# Side-chain swaps in a minibinder against a DUF177 domain-containing protein

Target, a DUF177 domain-containing protein from Chromatiales (possibly a single domain of it): MLTFPRTAQADPAEIESVFKEELAAMAPDELPLQRGMAHGSVADGERLSAMVIRADIDADHVRIRAGLFFSSVVAGCACHNDPTPMAEEAEYCEASFEIERPGGSTVVRLLD

Starting minibinder, 91 residues: SPNEKERFLVQLELSEIKGGLDKILAQLDIEAKSAKEADKKTDEYVKLFKKAAKNIPDEDVFLDVKVFLAREDEPLKLIGEFEIDSEELKQ

This is the structural model for those sequences.
Amino acid sequence: MLTFPRTAQADPAEIESVFKEELAAMAPDELPLQRGMAHGSVADGERLSAMVIRADIDADHVRIRAGLFFSSVVAGCACHNDPTPMAEEAEYCEASFEIERPGGSTVVRLLD
Amino acid sequence: SPNEKERFLVQLELSEIKGGLDKILAQLDIEAKSAKEADKKTDEYVKLFKKAAKNIPDEDVFLDVKVFLAREDEPLKLIGEFEIDSEELKQ
């Protein structure tokens, strides 16, 4: 279950920085990176960075549109002994985070 | 050592002209052997952002991209900077 309790309780002026910190502390596999990947075979969120594109805040929710920068690995084809190491690819996807206040229960949805 | 990997920080700043807000929205931590390779990797991330962002509403947004060399115990050194305006984002 995905939660953003700090973001849910943050003051509006600090919401973007608090969100980025809370996201960075999260295990990358909690995020839909594999589904948002466009180029590689295996998503790698070790160096994940987020950009807050838009934040809409009301009494009951914090709604964040975020750009997610990560990488992926393109697994080499095993046919005929491809010796090339797996190549790293740049990845980017956008997601919406609907964060309930004050508990931080969150729904993440990939955006096209 | 010319083949040693170095660390670079790529700073992406998204601004809304009507909102008047300039913020550092993301910092990418990348490794590259040279400033030229770092610029190439930066361009790859920016290209992906542009493809995903071309449906952004016409709200006068632009992206400012700064590339810094990040060496241990030294100040960040700006090695490149460019801007992507709303017209280019819509391509």

The site lies mostly on the target's strands, where Met51, Phe69, Ala90 and Tyr92 offer a largely nonpolar surface, with charged residues such as Glu16, Arg47 and Glu88 nearby. The binder meets it mainly through its second strand, which makes backbone hydrogen bonds to target Lys20 and Ser49, and through its first helix.

All structures and effects on binding described here are computed, and none has been tested by experiment. Each mutant is built on and compared with the working design, the best sequence up to that point.

## 1. L48I

L48I is predicted to destabilize the complex. Leu48, in the binder's first helix, rests against target Ala90, Glu91 and Tyr92, whereas the mutant cannot be placed reliably. Isoleucine is just as nonpolar but branches next to the backbone, so shape may matter here.

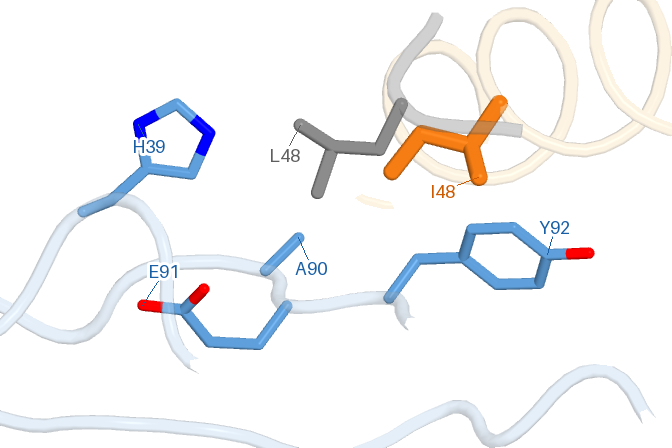
L48I near target His39, Ala90, Glu91 and Tyr92, with the old side chain gray, the new one orange and target residues blue. The close-ups each come from a single predicted structure, whose polar contacts are dashed; the description keeps to bonds found in a majority of the models.

## 2. F49V

A strong destabilization is predicted for F49V. Phe49, in the same binder helix, lies against target Met51, and with valine no convincing binding mode emerges. The much shorter side chain probably cannot fill the space that the ring occupies.

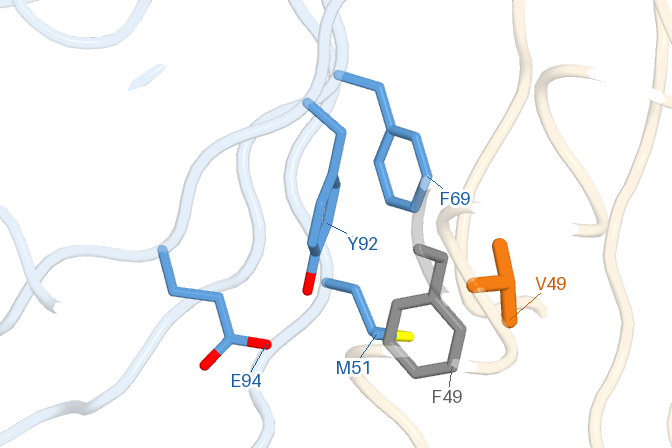
F49V with target Met51, Phe69, Tyr92 and Glu94.

## 3. A26W, Q27E and E44I

Together, A26W, Q27E and E44I are predicted to destabilize the complex. In the binder's second strand, Ala26 touches target Phe69 and Gln27 makes a backbone hydrogen bond to target Ser49, while helical Glu44 grazes target Ala90. The mutant's placement is uncertain. Tryptophan may crowd the strand, but the swaps cannot be judged separately.

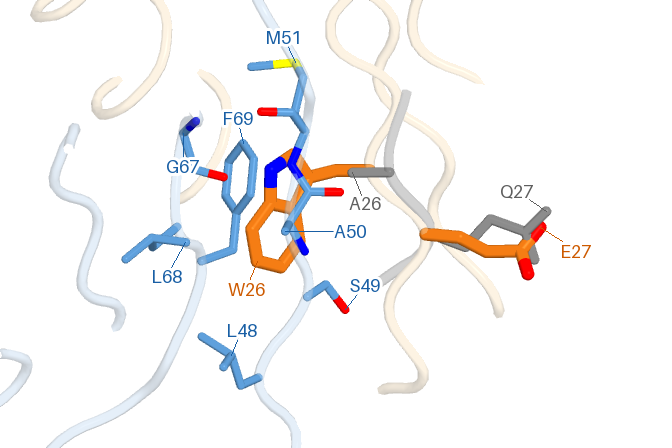
A26W and Q27E, laid onto the earlier design's pose, near target Ser49, Met51 and Phe69.

## 4. D29E

With D29E, the complex is predicted to be less stable. Binder Asp29, on the second strand, forms a salt bridge with target Arg47. Glutamate keeps the charge, so its extra length may be the difficulty, although no dependable model of the mutant is available to show this.

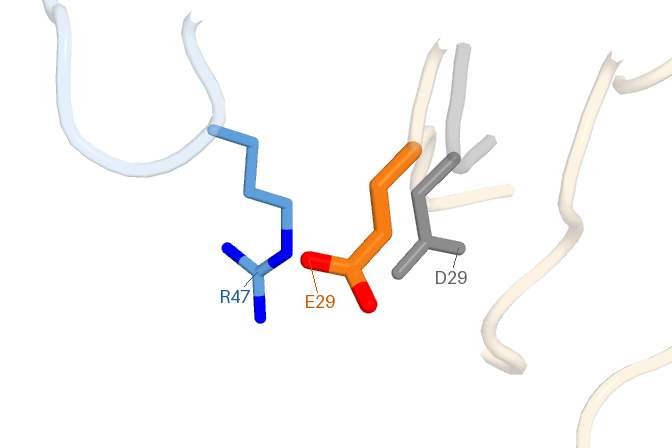
D29E beside target Arg47.

## 5. F49M

F49M is predicted to destabilize the complex severely. The binder loses the ring that meets target Met51 and has no well-defined position. Methionine is long and nonpolar but flexible, which suggests that hydrophobicity alone does not replace phenylalanine.

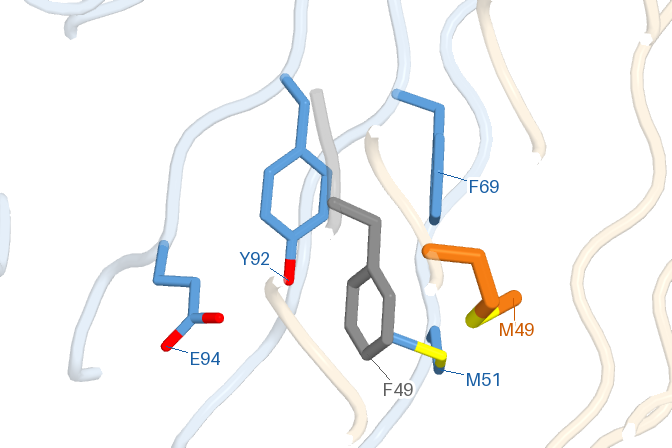
F49M with target Met51, Phe69, Tyr92 and Glu94.

## 6. L12D, A26T and K41D

The combination of L12D, A26T and K41D brings a large predicted destabilization. Binder Leu12, on the first strand, and Ala26 both contact target Phe69, and helical Lys41 lies just within reach of target Glu88. The mutant's contacts are unresolved. A carboxylate beside the nonpolar patch, or another near Glu88, could plausibly be costly.

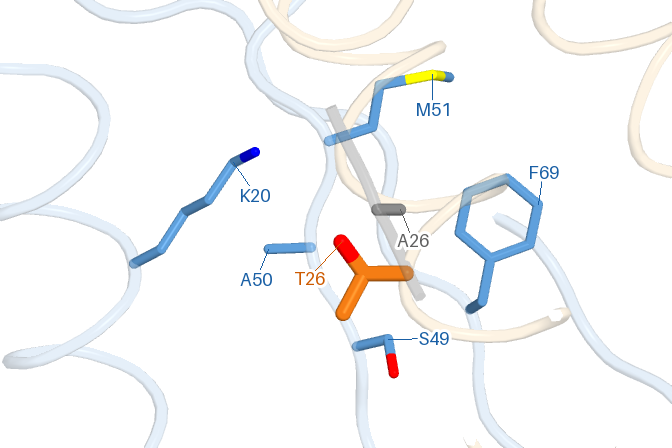
A26T, laid onto the earlier design's pose, near target Lys20, Ser49, Met51 and Phe69.

## 7. E31S

The E31S swap is predicted to destabilize the complex. Glu31, on the binder's second strand, lies along target Arg47 and pairs with its charge. Short, neutral serine would presumably give up both interactions, though the mutant cannot be positioned with confidence.

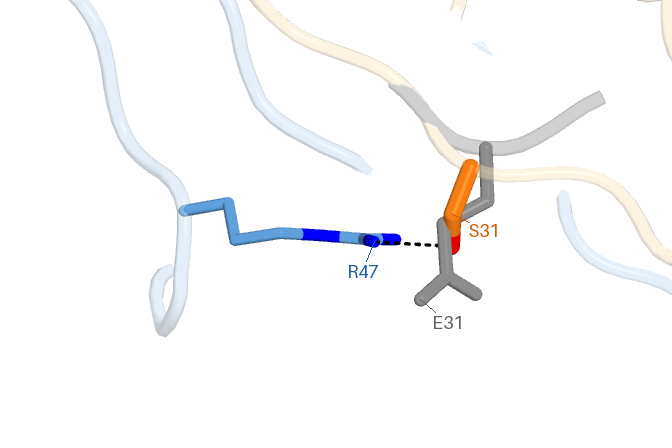
E31S beside target Arg47.

## 8. A53N

Predicted stability falls with A53N. Ala53, in the binder's first helix, has no consistent contact with the target, and the mutant has no reliable bound arrangement. The contacts do not explain this result.

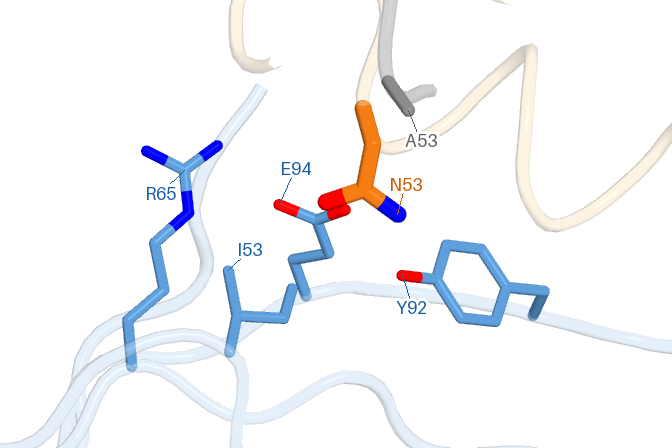
A53N, laid onto the earlier design's pose, near target Ile53, Arg65, Tyr92 and Glu94.

## 9. L25T, L48S and F49L

L25T, L48S and F49L are jointly predicted to destabilize the complex. Binder Leu25 makes a backbone hydrogen bond to target Lys20 and, like Phe49, touches target Met51, while binder Leu48 covers target Ala90 through Tyr92. Each swap removes nonpolar bulk, a likely cost, and the binding mode becomes uncertain. The penalty is nevertheless milder than for F49V or F49M alone.

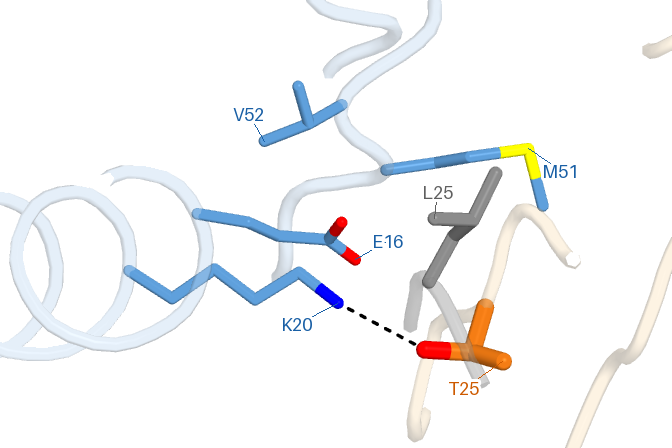
L25T with target Glu16, Lys20, Met51 and Val52.

## 10. L28Q

L28Q is predicted to leave stability about unchanged, so the starting sequence remains the working design. On the binder's second strand, Gln28 keeps leucine's contact with target Phe69 and adds a hydrogen bond to target Ser49.

The binder also shifts. Among other changes, its Lys51 reaches target Tyr92, its Asp29 trades the salt bridge with target Arg47 for a backbone hydrogen bond, and its Gln27 loses the bond to target Ser49. Gains and losses appear to cancel.

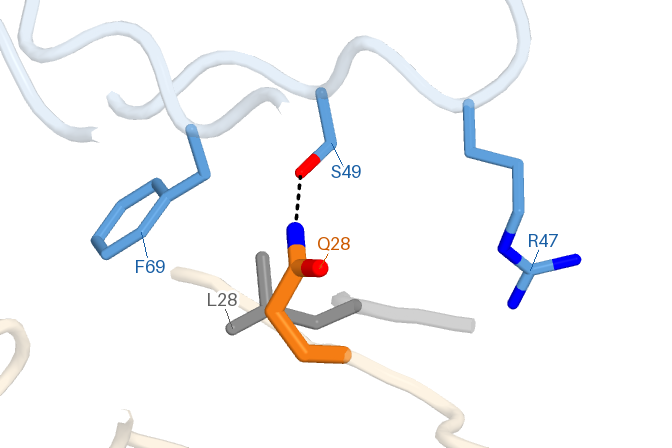
L28Q with target Arg47, Ser49 and Phe69.

## 11. D29W, E44Q and I56F

Together, D29W, E44Q and I56F are predicted to stabilize the complex, and all three enter the working design. Binder Trp29 replaces the salt bridge to target Arg47 with packing and a backbone hydrogen bond. In a binder loop, Phe56 reaches target Met51, where isoleucine had no lasting contact. Binder Gln44, like glutamate, only brushes target Ala90.

Aromatic rings pair well with both arginine and methionine, so either new ring may help, but no swap is tested alone.

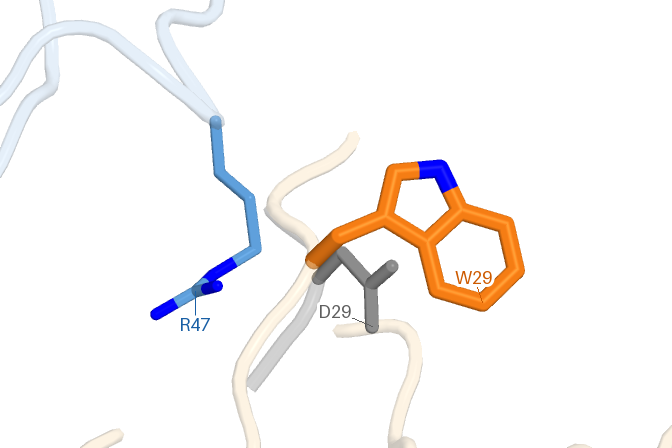
D29W beside target Arg47.

## 12. L28N

L28N is predicted to stabilize the complex and is carried forward. Binder Asn28 still touches target Phe69, and the differences lie elsewhere. Binder Ala26 moves from target Phe69 to Met51, binder Ala52 also gains Met51, and binder Glu31 lets go of target Arg47. The smaller residue may allow closer seating around Met51, outweighing the lost salt bridge.

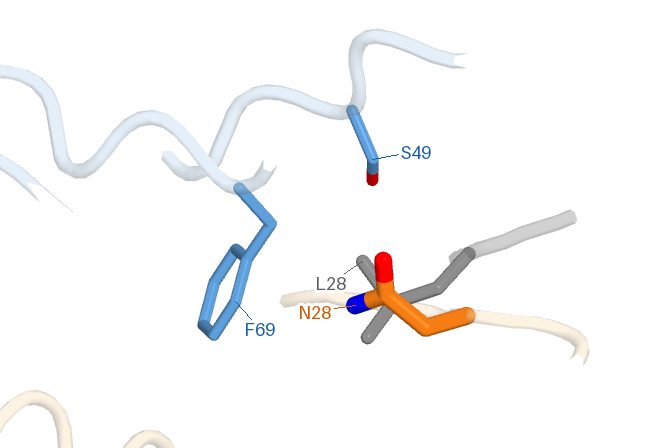
L28N with target Ser49 and Phe69.

## 13. L48I, F49I and A52I

For L48I, F49I and A52I, the prediction is a much less stable complex. Binder position 48 loses target Glu91, and position 49, whose ring now meets target Phe69 in the working design, loses steady contact altogether. Binder Ile52 adds Phe69, but binder Gln27 and Lys51 release target Ser49 and Tyr92, respectively. Side chains branched next to the backbone seem to fit this helix face poorly, consistent with L48I and F49V.

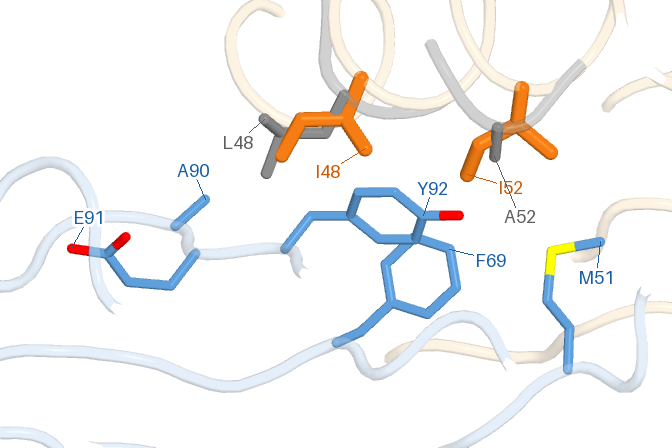
L48I and A52I with target Met51, Phe69, Ala90, Glu91 and Tyr92.

## 14. E13S

E13S is predicted to destabilize the complex. Neither residue at this position in the binder's first strand engages the target consistently. Binder Ala26 slips from target Met51 back to Phe69, reversing a change seen with L28N, so the effect may be indirect.

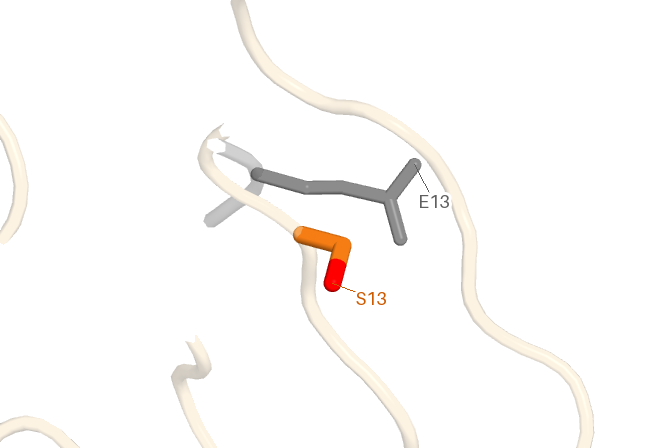
E13S, with the old binder laid onto the new pose and no target residue close enough to draw.

## 15. K23Y

The K23Y mutant is predicted to form a less stable complex. Lys23, on the binder's second strand, makes a salt bridge with target Glu16, whereas tyrosine finds no steady partner. Loss of the charge pair is the simplest interpretation.

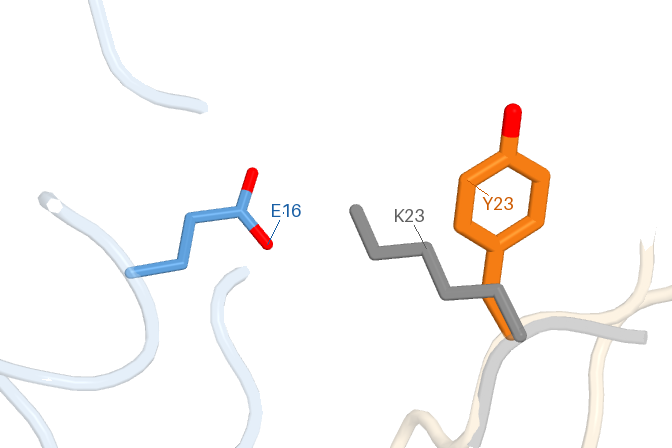
K23Y beside target Glu16.

## 16. Q44K, F49H and A52H

In combination, Q44K, F49H and A52H are predicted to destabilize the complex. In the binder's helix, Lys44 pairs with target Glu89, His49 keeps target Phe69, and His52 adds target Ile53 and Phe69 plus a hydrogen bond to Tyr92.

In the binder's strand, however, Leu25 and Gln27 lose their backbone hydrogen bonds, and Leu25 leaves target Met51. Extra bulk at binder position 52 may engage the helix at the strand's expense.

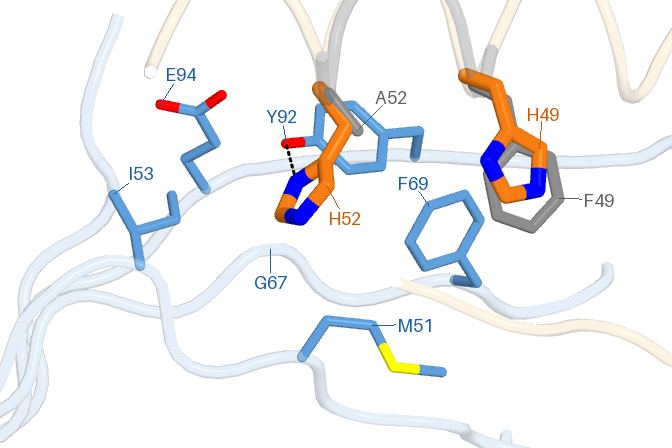
A52H and F49H with target Met51, Ile53, Phe69 and Tyr92.

## 17. N28H

Predicted stability rises with N28H, which joins the working design. Binder His28 hydrogen-bonds to target Ser49 while staying against Phe69. The binder's helix gains too: Gln44 settles on target Ala90, Tyr45 bonds to the backbone of target Phe70, and Ala52 reaches target Phe69.

A polar ring seems suited to a spot between a hydroxyl and an aromatic group. Glutamine makes similar contacts without benefit in the starting design, so shape or context probably matters as well.

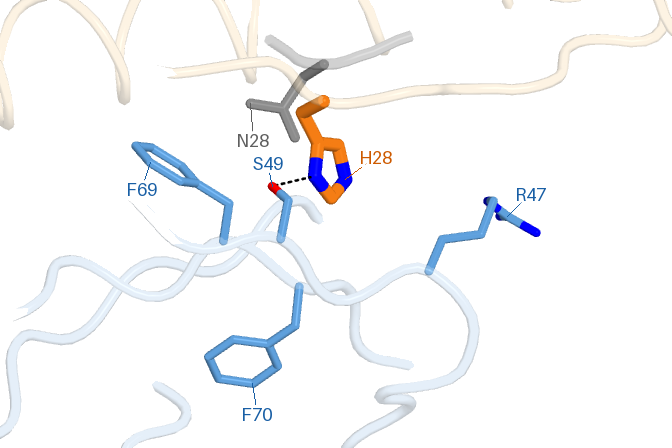
N28H with target Arg47, Ser49, Phe69 and Phe70.

## 18. H28S

H28S is predicted to destabilize the complex. Binder Ser28 scarcely reaches target Ser49 and Phe69. Binder Gln44 also loses target Glu89 and Ala90, and binder Tyr45 loses its bond to target Phe70. Serine is polar but apparently too short for this position.

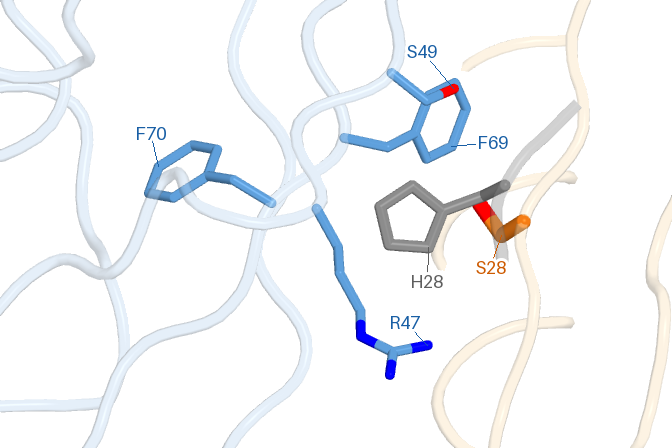
H28S with target Arg47, Ser49, Phe69 and Phe70.

## 19. Q44K, Y45R and F49W

Q44K, Y45R and F49W are predicted to destabilize the complex greatly. Binder Lys44 and Arg45 form salt bridges with target Glu89 and Glu88, respectively, and Arg45 bonds to target Ser71 in place of tyrosine's bond to the Phe70 backbone. Binder Trp49 keeps target Phe69, but binder Leu48 loses it and binder Phe56 leaves target Ile53. The new charge pairs apparently cannot repay disturbed packing, though no single swap can be blamed.

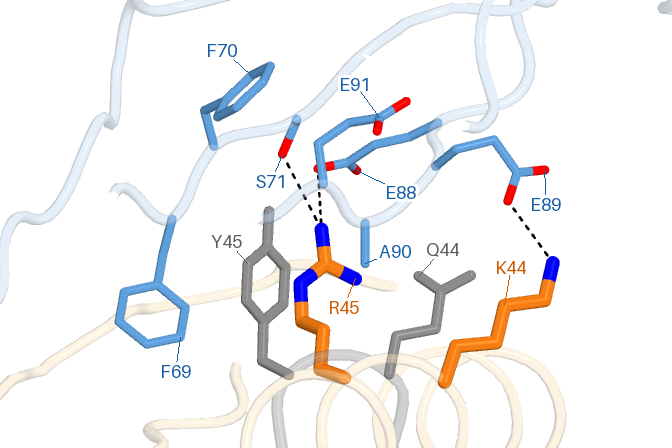
Y45R and Q44K with target Phe70, Ser71, Glu88, Glu89 and Ala90.

## The final design and what the target favors

The best design overall is mutant 17, which carries L28H, D29W, E44Q and I56F. Its interface is modeled with confidence, and its complex is predicted to be far more stable than the starting one.

Final sequence: SPNEKERFLVQLELSEIKGGLDKILAQHWIEAKSAKEADKKTDQYVKLFKKAAKNFPDEDVFLDVKVFLAREDEPLKLIGEFEIDSEELKQ

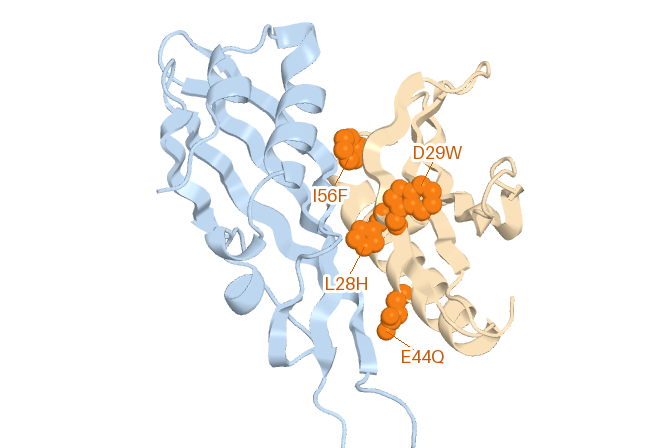
The whole final complex, with the target pale blue, the binder pale orange and side chains that differ from the start as orange spheres.

The predictions favor a binder that covers target Met51, Phe69, Ala90 and Tyr92 with closely fitted nonpolar groups. On the binder's helix, this means leucine at 48, phenylalanine at 49 and, on weaker evidence, a small residue at 52. Binder Gln44 and Tyr45 add hydrogen bonds to target Glu89 and the Phe70 backbone. Aromatic residues at binder positions 29 and 56, facing target Arg47 and Met51, are favored as a set with Gln44.

Along the binder's second strand, the favored arrangement keeps the backbone hydrogen bonds of Leu25 and Gln27, a positive charge at 23 for target Glu16, and histidine at 28 to span target Ser49 and Phe69.

The predictions disfavor isoleucine at binder position 48, every tested replacement of Phe49, and serine at 28. They also argue against bulky or charged helix combinations that gain local contacts while loosening the strand or the nonpolar packing. Even binder Glu13 and Ala53, which have no steady target contact, are not free to change without a predicted cost.